Nanobody variants against the dehydratase FabZ

A glutamate sits on a loop of FabZ, the 3-hydroxyacyl-[acyl-carrier-protein] dehydratase of Xanthomonas campestris pv. campestris, placing a negative charge beside a patch of leucines and methionines. That surface and the target's N-terminal segment form the site for a 117-residue nanobody.

Target sequence: MSHPIYELPIDVNQIQTLIPHRYPFLLIDRVIELDLEAKRIVGQKNVTINEPFFQGHFPTRPVMPGVLIIEALAQAGGVMTQLGLGRDALSKLFYMVKVDNARFNKQVVPGDVLILEVQMKRLIRNMGCYYGEAKVNGEIVASAEVMCAGARE

Starting nanobody: EVQLVESGGGLVQPGGSLTLSCAASGFTLSGFGVAWYRQAPGKKRELVAYIALEDLIFYMKSVKGRFTISRDNAKNSVYLQMNSLRAEDTAVYYCAAIDFPSFIGYWGQGTLVTVSS

Folding the sequences together gives this model.
């Protein structure tokens, strides 16, 4: 299909047309807000007991790994960039190359709804820079600056 | 000089239709993503519809099925066909040409759409 049509909330089927991530590493369920001129996206991840990473993190006490919260923020940034550029779902700017100023304020557990607020700060040739805040019940649980790049020539 | 000019706004009854036009002069619109935004009094400006370079299309939830965005590169224009209009669609509608990689955007002055009986 050469003319995909997207609408809020953008569901997981449509997200899979925009980014290459798949189960068990696709960490965004929906896009719930979008402003392409302002370069801002809000994604949602429902965190359930069925997440494969809870098997090992931790067998007696499930806590979502903080690094996977950062990955979820990066995936939301990738979705926004693909929507803004209007390109097919390719592995463009999906290679995380740097994380700065990462903070993990609260644990994320099964039953939480993770809200992924992402602002693009720069998009230069082969590199995108994003600021992200992950929230549960309106409170910041993690934040970071994330830099993503495309495949090298 | 670079301009975007919206036209086609006006007063319409609920259930009615309007076609908004966004015409570019001084630059080629086919090189840009084009968005329609709207802003009602006291409300935040919201993205209504967007058409990308490769004709990827986005609509906000409340307008899908009622509004259709289209691009006519030969006329250097983008259109928003608005059907089944409702009172909550009342707003000033803005056209924006967005060069997403460069953070450069051009905005029109807006066209008022009023939906009332």
């Amino acid at each position: 299909m050469s003319h995909p049509i997207y609408e809020l909330p953008i569901d997981v089927n449509q997200i899979q047309t925009l980014i290459p991530h798949r189960y068990p590493f696709l960490l965004i369920d929906r896009v719930i807000e979008l402003d392409l001129e302002a370069k801002r996206i809000v994604g949602q991840k429902n965190v359930t007991i069925n997440e494969p990473f809870f098997q090992g993190h931790f067998p007696t006490r499930p806590v979502m790994p903080g690094v996977l919260i950062i990955e979820a923020l990066a995936q939301a940034g990738g979705v926004m960039t693909q929507l803004g550029l209007g390109r097919d779902a390719l592995s463009k700017l999906f290679y995380m190359v740097k994380v700065d100023n990462a903070r993990f304020n609260k644990q994320v557990v099964p039953g939480d709804v993770l809200i992924l607020e992402v602002q693009m700060k720069r998009l230069i040739r082969n590199m995108g820079c994003y600021y992200g805040e992950a929230k549960v019940n309106g409170e910041i649980v993690a934040s970071a600056e994330v830099m993503c790049a495309g495949a090298r020539e | 000089e670079v301009q975007l000019v919206e036209s086609g706004g006006g007063l319409v009854q609920p259930g009615g239709s309007l076609t908004l036009s966004c015409a570019a002069s001084g630059f080629t619109l086919s090189g840009f993503g084009v968005a329609w935004y709207r802003q009602a009094p006291g409300k935040k400006r919201e993205l209504v519809a967007y058409i990308a370079l490769e004709d990827l299309i986005f609509y906000m939830k409340s307008v899908k099925g009622r509004f259709t965005i289209s691009r006519d590169n030969a006329k250097n224009s983008v259109y928003l066909q608005m059907n089944s209009l409702r009172a909550e669609d009342t707003a000033v509608y803005y056209c924006a040409a967005i060069d997403f990689p460069s953070f450069i955007g051009y905005w029109g002055q807006g066209t008022l759409v009023t939906v009332s009986s």

All structures here, and all verdicts on whether a mutation strengthens, weakens or maintains binding, come from computation rather than measurement. Numbering is sequential along each chain and follows no antibody scheme.

At the start, the nanobody's framework residues Y37 and W107 lie against that glutamate, target E37. CDR2 pairs backbone to backbone with the target's N-terminal segment, and CDR3 covers the nonpolar patch. Each step mutates the reference, meaning the best nanobody so far, and is compared with it.

Step 1 makes F103→G in CDR3, and predicted binding is essentially unchanged. The phenylalanine lies across target K39, M120, K121 and R122, whereas glycine only grazes K39. The ring appears dispensable despite its many neighbours. The starting design remains the reference.

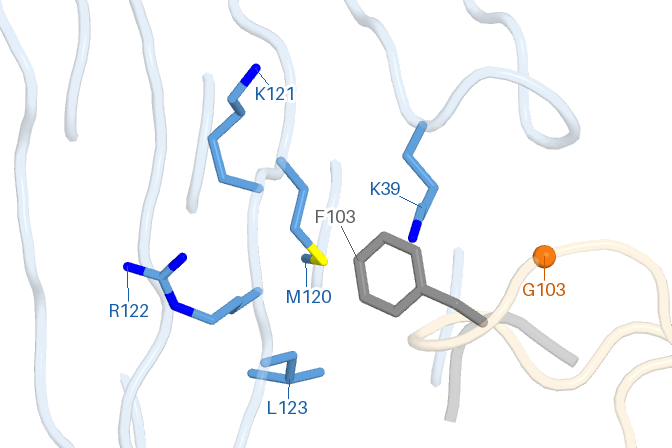
F103→G beside target K39, M120, K121 and R122, with the old side chain gray, the new one orange and target residues blue. Each close-up shows one of several predicted models, with close polar atoms joined by dashes; the text follows the consensus of the predictions, so the two can differ.

Step 2 pairs Y50→L with D55→S in CDR2 and is predicted to bind far worse. In the reference, Y50 rests on target L36 and hydrogen-bonds to the backbone of target G84, while D55 touches target H3. Leucine cannot form that hydrogen bond, a plausible cost, but the variant has no reliable pose and the mutations cannot be separated.

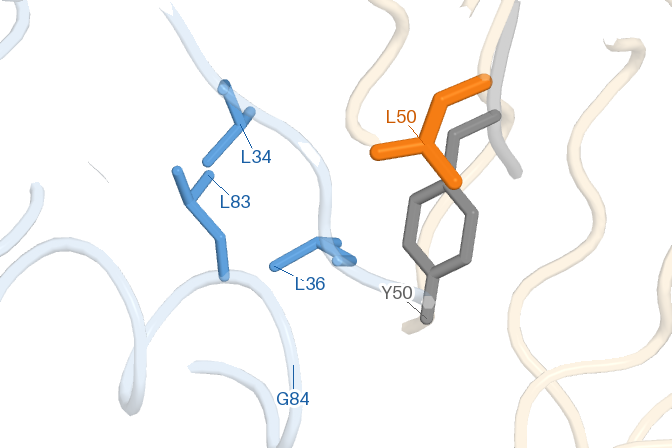
Y50→L with target L34, L36, L83 and G84.

In step 3, Y50→E and Y59→K are predicted to diminish binding greatly. Nanobody Y59 normally leans on target I5 and pairs its backbone with target Y6. The new complex cannot be modelled with confidence. Both mutations put a charge where a ring meets a nonpolar side chain, so either may contribute.

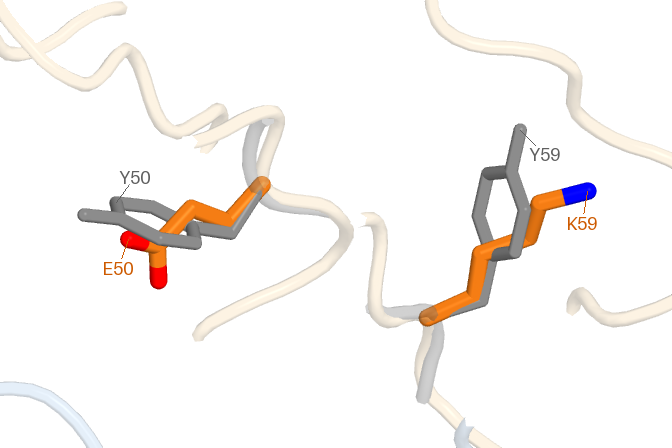
Y50→E and Y59→K, with the old binder laid onto the new pose and no target residue near enough to draw.

Step 4, F100→L alone, is expected to hurt severely. This CDR3 ring nestles among target L36, K39, M80, T81, G84, L85, M120 and L123, and with leucine no dependable pose emerges. Since leucine is also hydrophobic, the pocket probably needs the size and flat shape of phenylalanine.

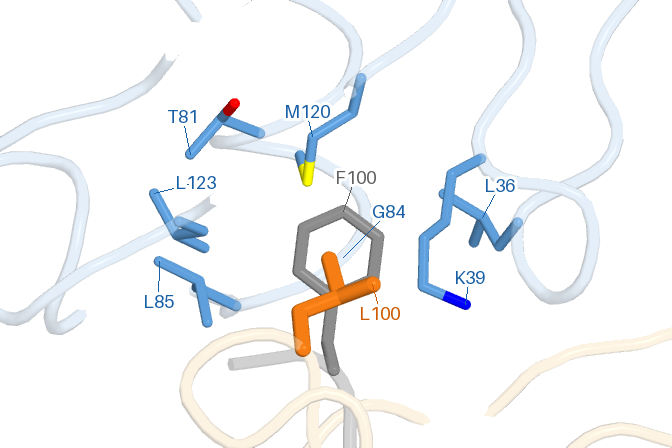
F100→L among target L36, T81, L85, M120 and L123.

With D55→G and P101→L in step 5, predicted binding is improved. Glycine trades the aspartate's packing against target H3 for a backbone hydrogen bond to it. In CDR3, leucine keeps the proline's contact with target L85 and also reaches L123. Either could account for the gain, and both enter the new reference.

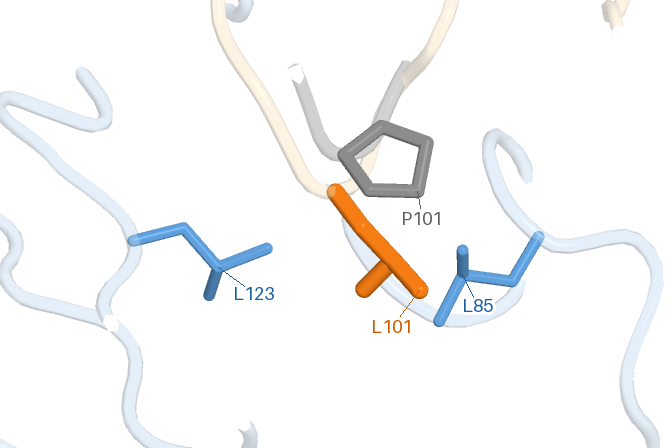
P101→L with target L85 and L123.

Step 6 combines G55→Q with F100→Y and underperforms badly in silico. The reference has G55 bonded to target H3 and F100 in its pocket, but the variant's placement is uncertain. A hydroxyl may be unwelcome in that largely nonpolar pocket, though losing glycine's backbone freedom could also matter.

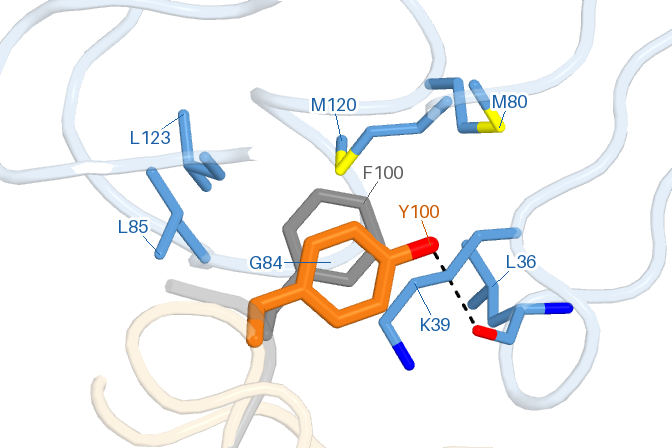
F100→Y among target L36, M80, L85, M120 and L123.

Step 7 introduces S102→F in CDR3, which is predicted to bind worse. Serine brushes target L123, while the ring finds no lasting partner. Elsewhere, nanobody R45 loses a salt bridge to target E37, and nanobody K44 nears the like-charged target R40, so the cost may be indirect.

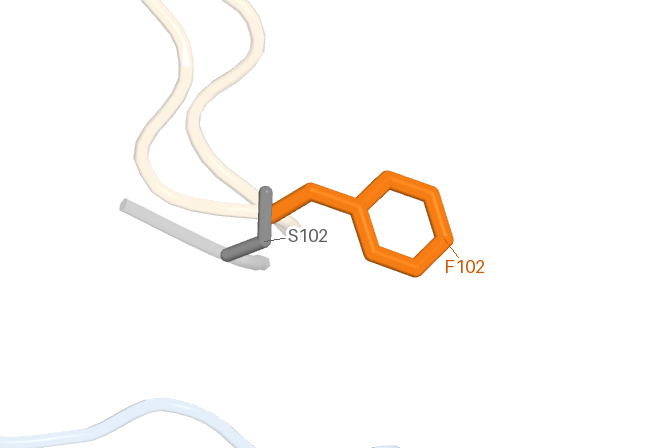
S102→F, with no target residue near enough to draw.

Step 8, F58→L in CDR2, is predicted to boost binding strongly. Phenylalanine contacts target Y6, E7, L8 and L34, whereas leucine settles against Y6 and I10. Nanobody Y59 and K61 both gain backbone hydrogen bonds to target L8, suggesting that the smaller side chain lets the two backbones pair over a longer stretch. This variant becomes the reference.

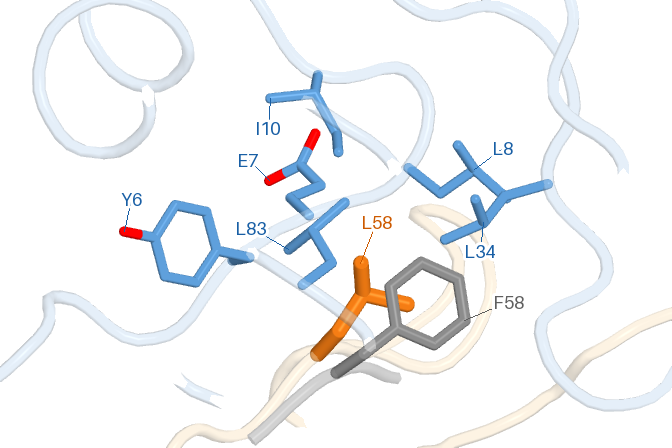
F58→L with target Y6, E7, L8, I10 and L34.

After D99→P and F100→L in step 9, predicted binding is sharply reduced. Nanobody position 99 only skims target K39 with either residue. Leucine at 100 retains target G84 and L85 but loses the rest of the pocket. That supports the reading of step 4, although proline may also constrain the loop.

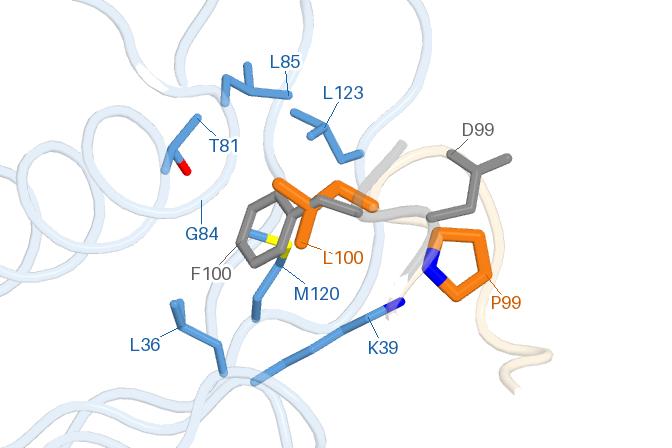
D99→P and F100→L with target L36, K39, G84, L85 and M120.

Step 10 brings L56→I and Y59→K, a pair predicted to bind much worse. Isoleucine keeps target Y6 and G86 but exchanges H3 and L83 for P4. Lysine preserves the tyrosine's contact with target I5 and its backbone pairing. Branching nearer the backbone may fit position 56 poorly, but the lysine's charge remains a suspect too.

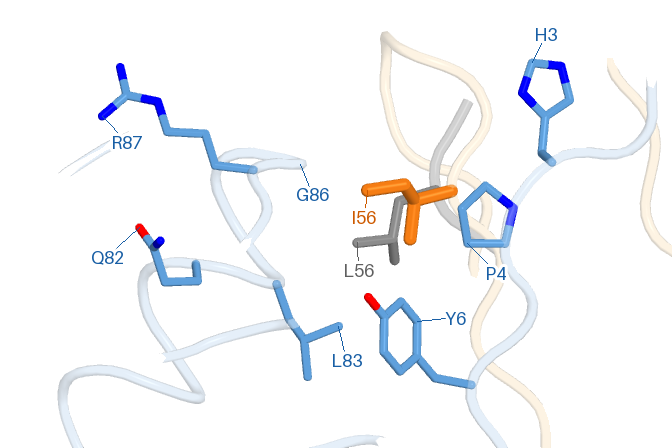
L56→I with target H3, P4, Y6, L83 and G86.

In step 11, A52→Y with I57→M is expected to hurt greatly. Alanine scarcely reaches the target, while tyrosine presses on target L18, Q82 and L83 and hydrogen-bonds to the backbone of Q82 and L85. However, the pose shifts: nanobody position 57 loses its backbone pairing with target Y6, and nanobody Y37 its hydrogen bonds to target D35 and E37. The new contacts apparently fail to repay those losses.

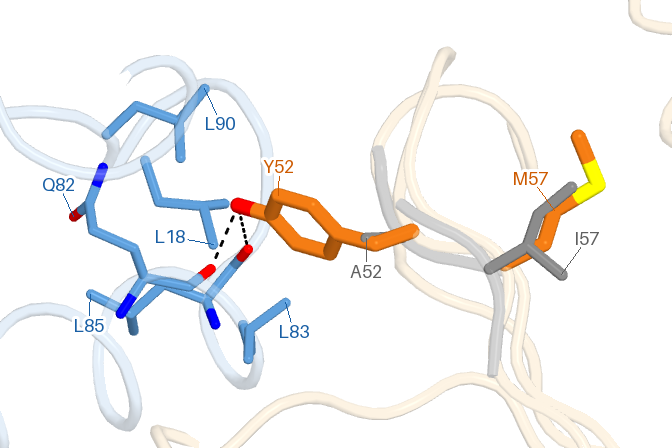
A52→Y and I57→M near target L18, Q82, L83 and L85, with the old binder laid onto the new pose.

Step 12, L56→M with I98→Y, underperforms in silico. Methionine holds target Y6 and L83 but gives up H3 and G86, while tyrosine touches target L36 and E37 just as isoleucine does. Nanobody Y37 and Y50 both lose their original hydrogen bonds to the target backbone, which may outweigh new bonds formed elsewhere.

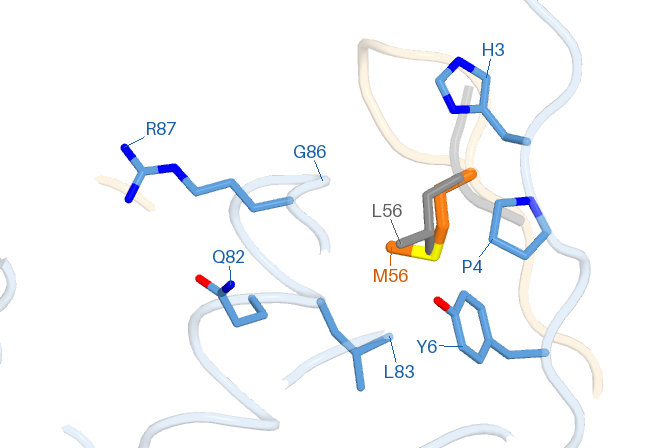
L56→M with target H3, Y6, L83 and G86.

Step 13 makes L101→P and G105→S, and the result outperforms the reference in silico. The restored proline keeps target L85 and lets go of L123. Serine, replacing a glycine with no stable contact, packs against target E37 and hydrogen-bonds to it. A small donor suits a carboxylate and is a plausible source of the gain, though it is never tested alone. Both mutations are carried forward.

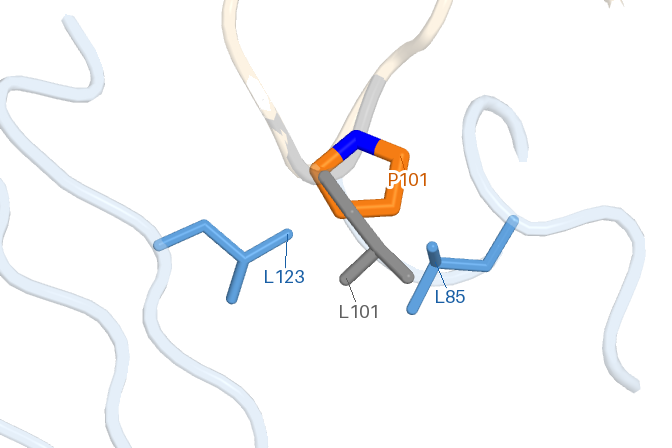
L101→P with target L85 and L123.

Step 14 tests Y59→Q and leaves predicted binding about the same, so the reference stands. Glutamine still touches target I5 and pairs with the backbone of target Y6 and L8. Such bonds need no ring, which may explain the tolerance, although it need not extend to lysine.

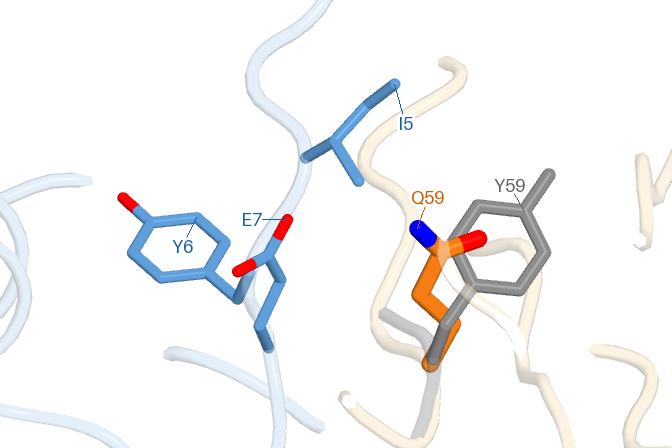
Y59→Q with target I5, Y6 and E7.

In step 15, L56→Q and L58→R are predicted to diminish binding drastically. Between them, the two leucines cover target Y6, I10, L83 and G86, and their replacements yield no trustworthy pose. Burying an amide and a charge against this mostly nonpolar surface is probably costly.

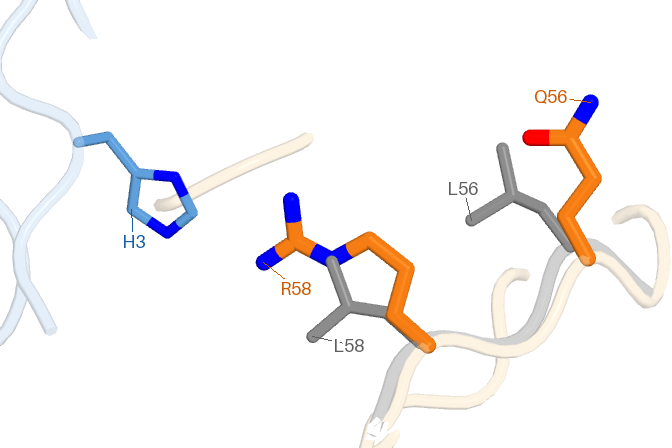
L56→Q and L58→R near target H3, with the old binder laid onto the new pose.

Step 16 couples Y50→N to I98→Y, and predicted binding is reduced. The short asparagine hardly reaches target L36 and lacks the bond to target G84. Tyrosine at 98 adds target L36 to its contact with E37, but nanobody Y37 loses its hold on E37, as in step 12. The shared tyrosine may be crowding it.

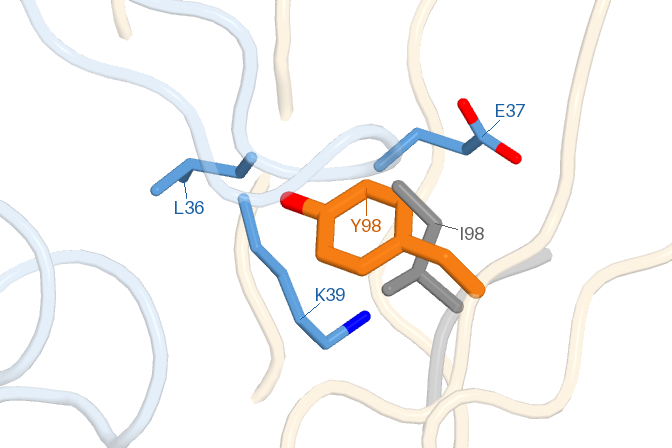
I98→Y with target L36, E37 and K39.

The best design overall is that of step 13, which differs from the start by D55→G, F58→L and G105→S. It is predicted to bind far better than the start, with a confidently modelled interface.

Final nanobody: EVQLVESGGGLVQPGGSLTLSCAASGFTLSGFGVAWYRQAPGKKRELVAYIALEGLILYMKSVKGRFTISRDNAKNSVYLQMNSLRAEDTAVYYCAAIDFPSFISYWGQGTLVTVSS

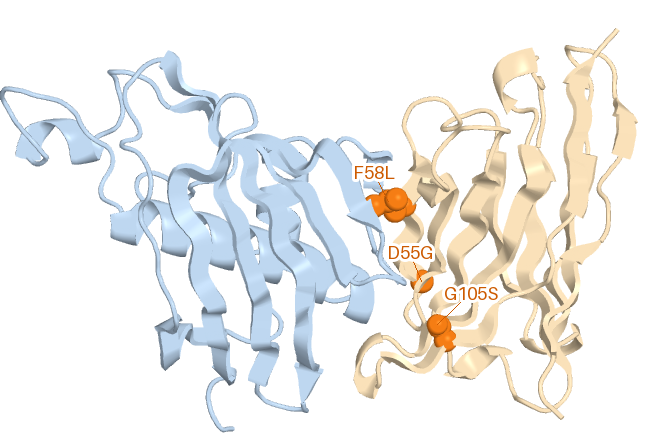
The final complex, with the target pale blue, the binder pale orange and the side chains that differ from the start as orange spheres.

The predictions favor a nanobody that fills the target's pocket around M80, L85 and M120 with phenylalanine at position 100. They favor backbone pairing from binder positions 57, 59 and 61 to target Y6 and L8, with leucine rather than phenylalanine at 58. On weaker evidence from paired mutations, they prefer tyrosine at binder position 50, a small residue at 52, glycine at 55, leucine at 56 and isoleucine at 98. In the best model, target E37 is met by neutral hydrogen-bond donors, the binder's Y37, S105 and W107. The binder's rings at 59 and 103 appear optional. The predictions argue against shrinking the anchor at 100, placing polar or charged groups at 56 and 58, and adding bulky rings at 52, 98 or 102.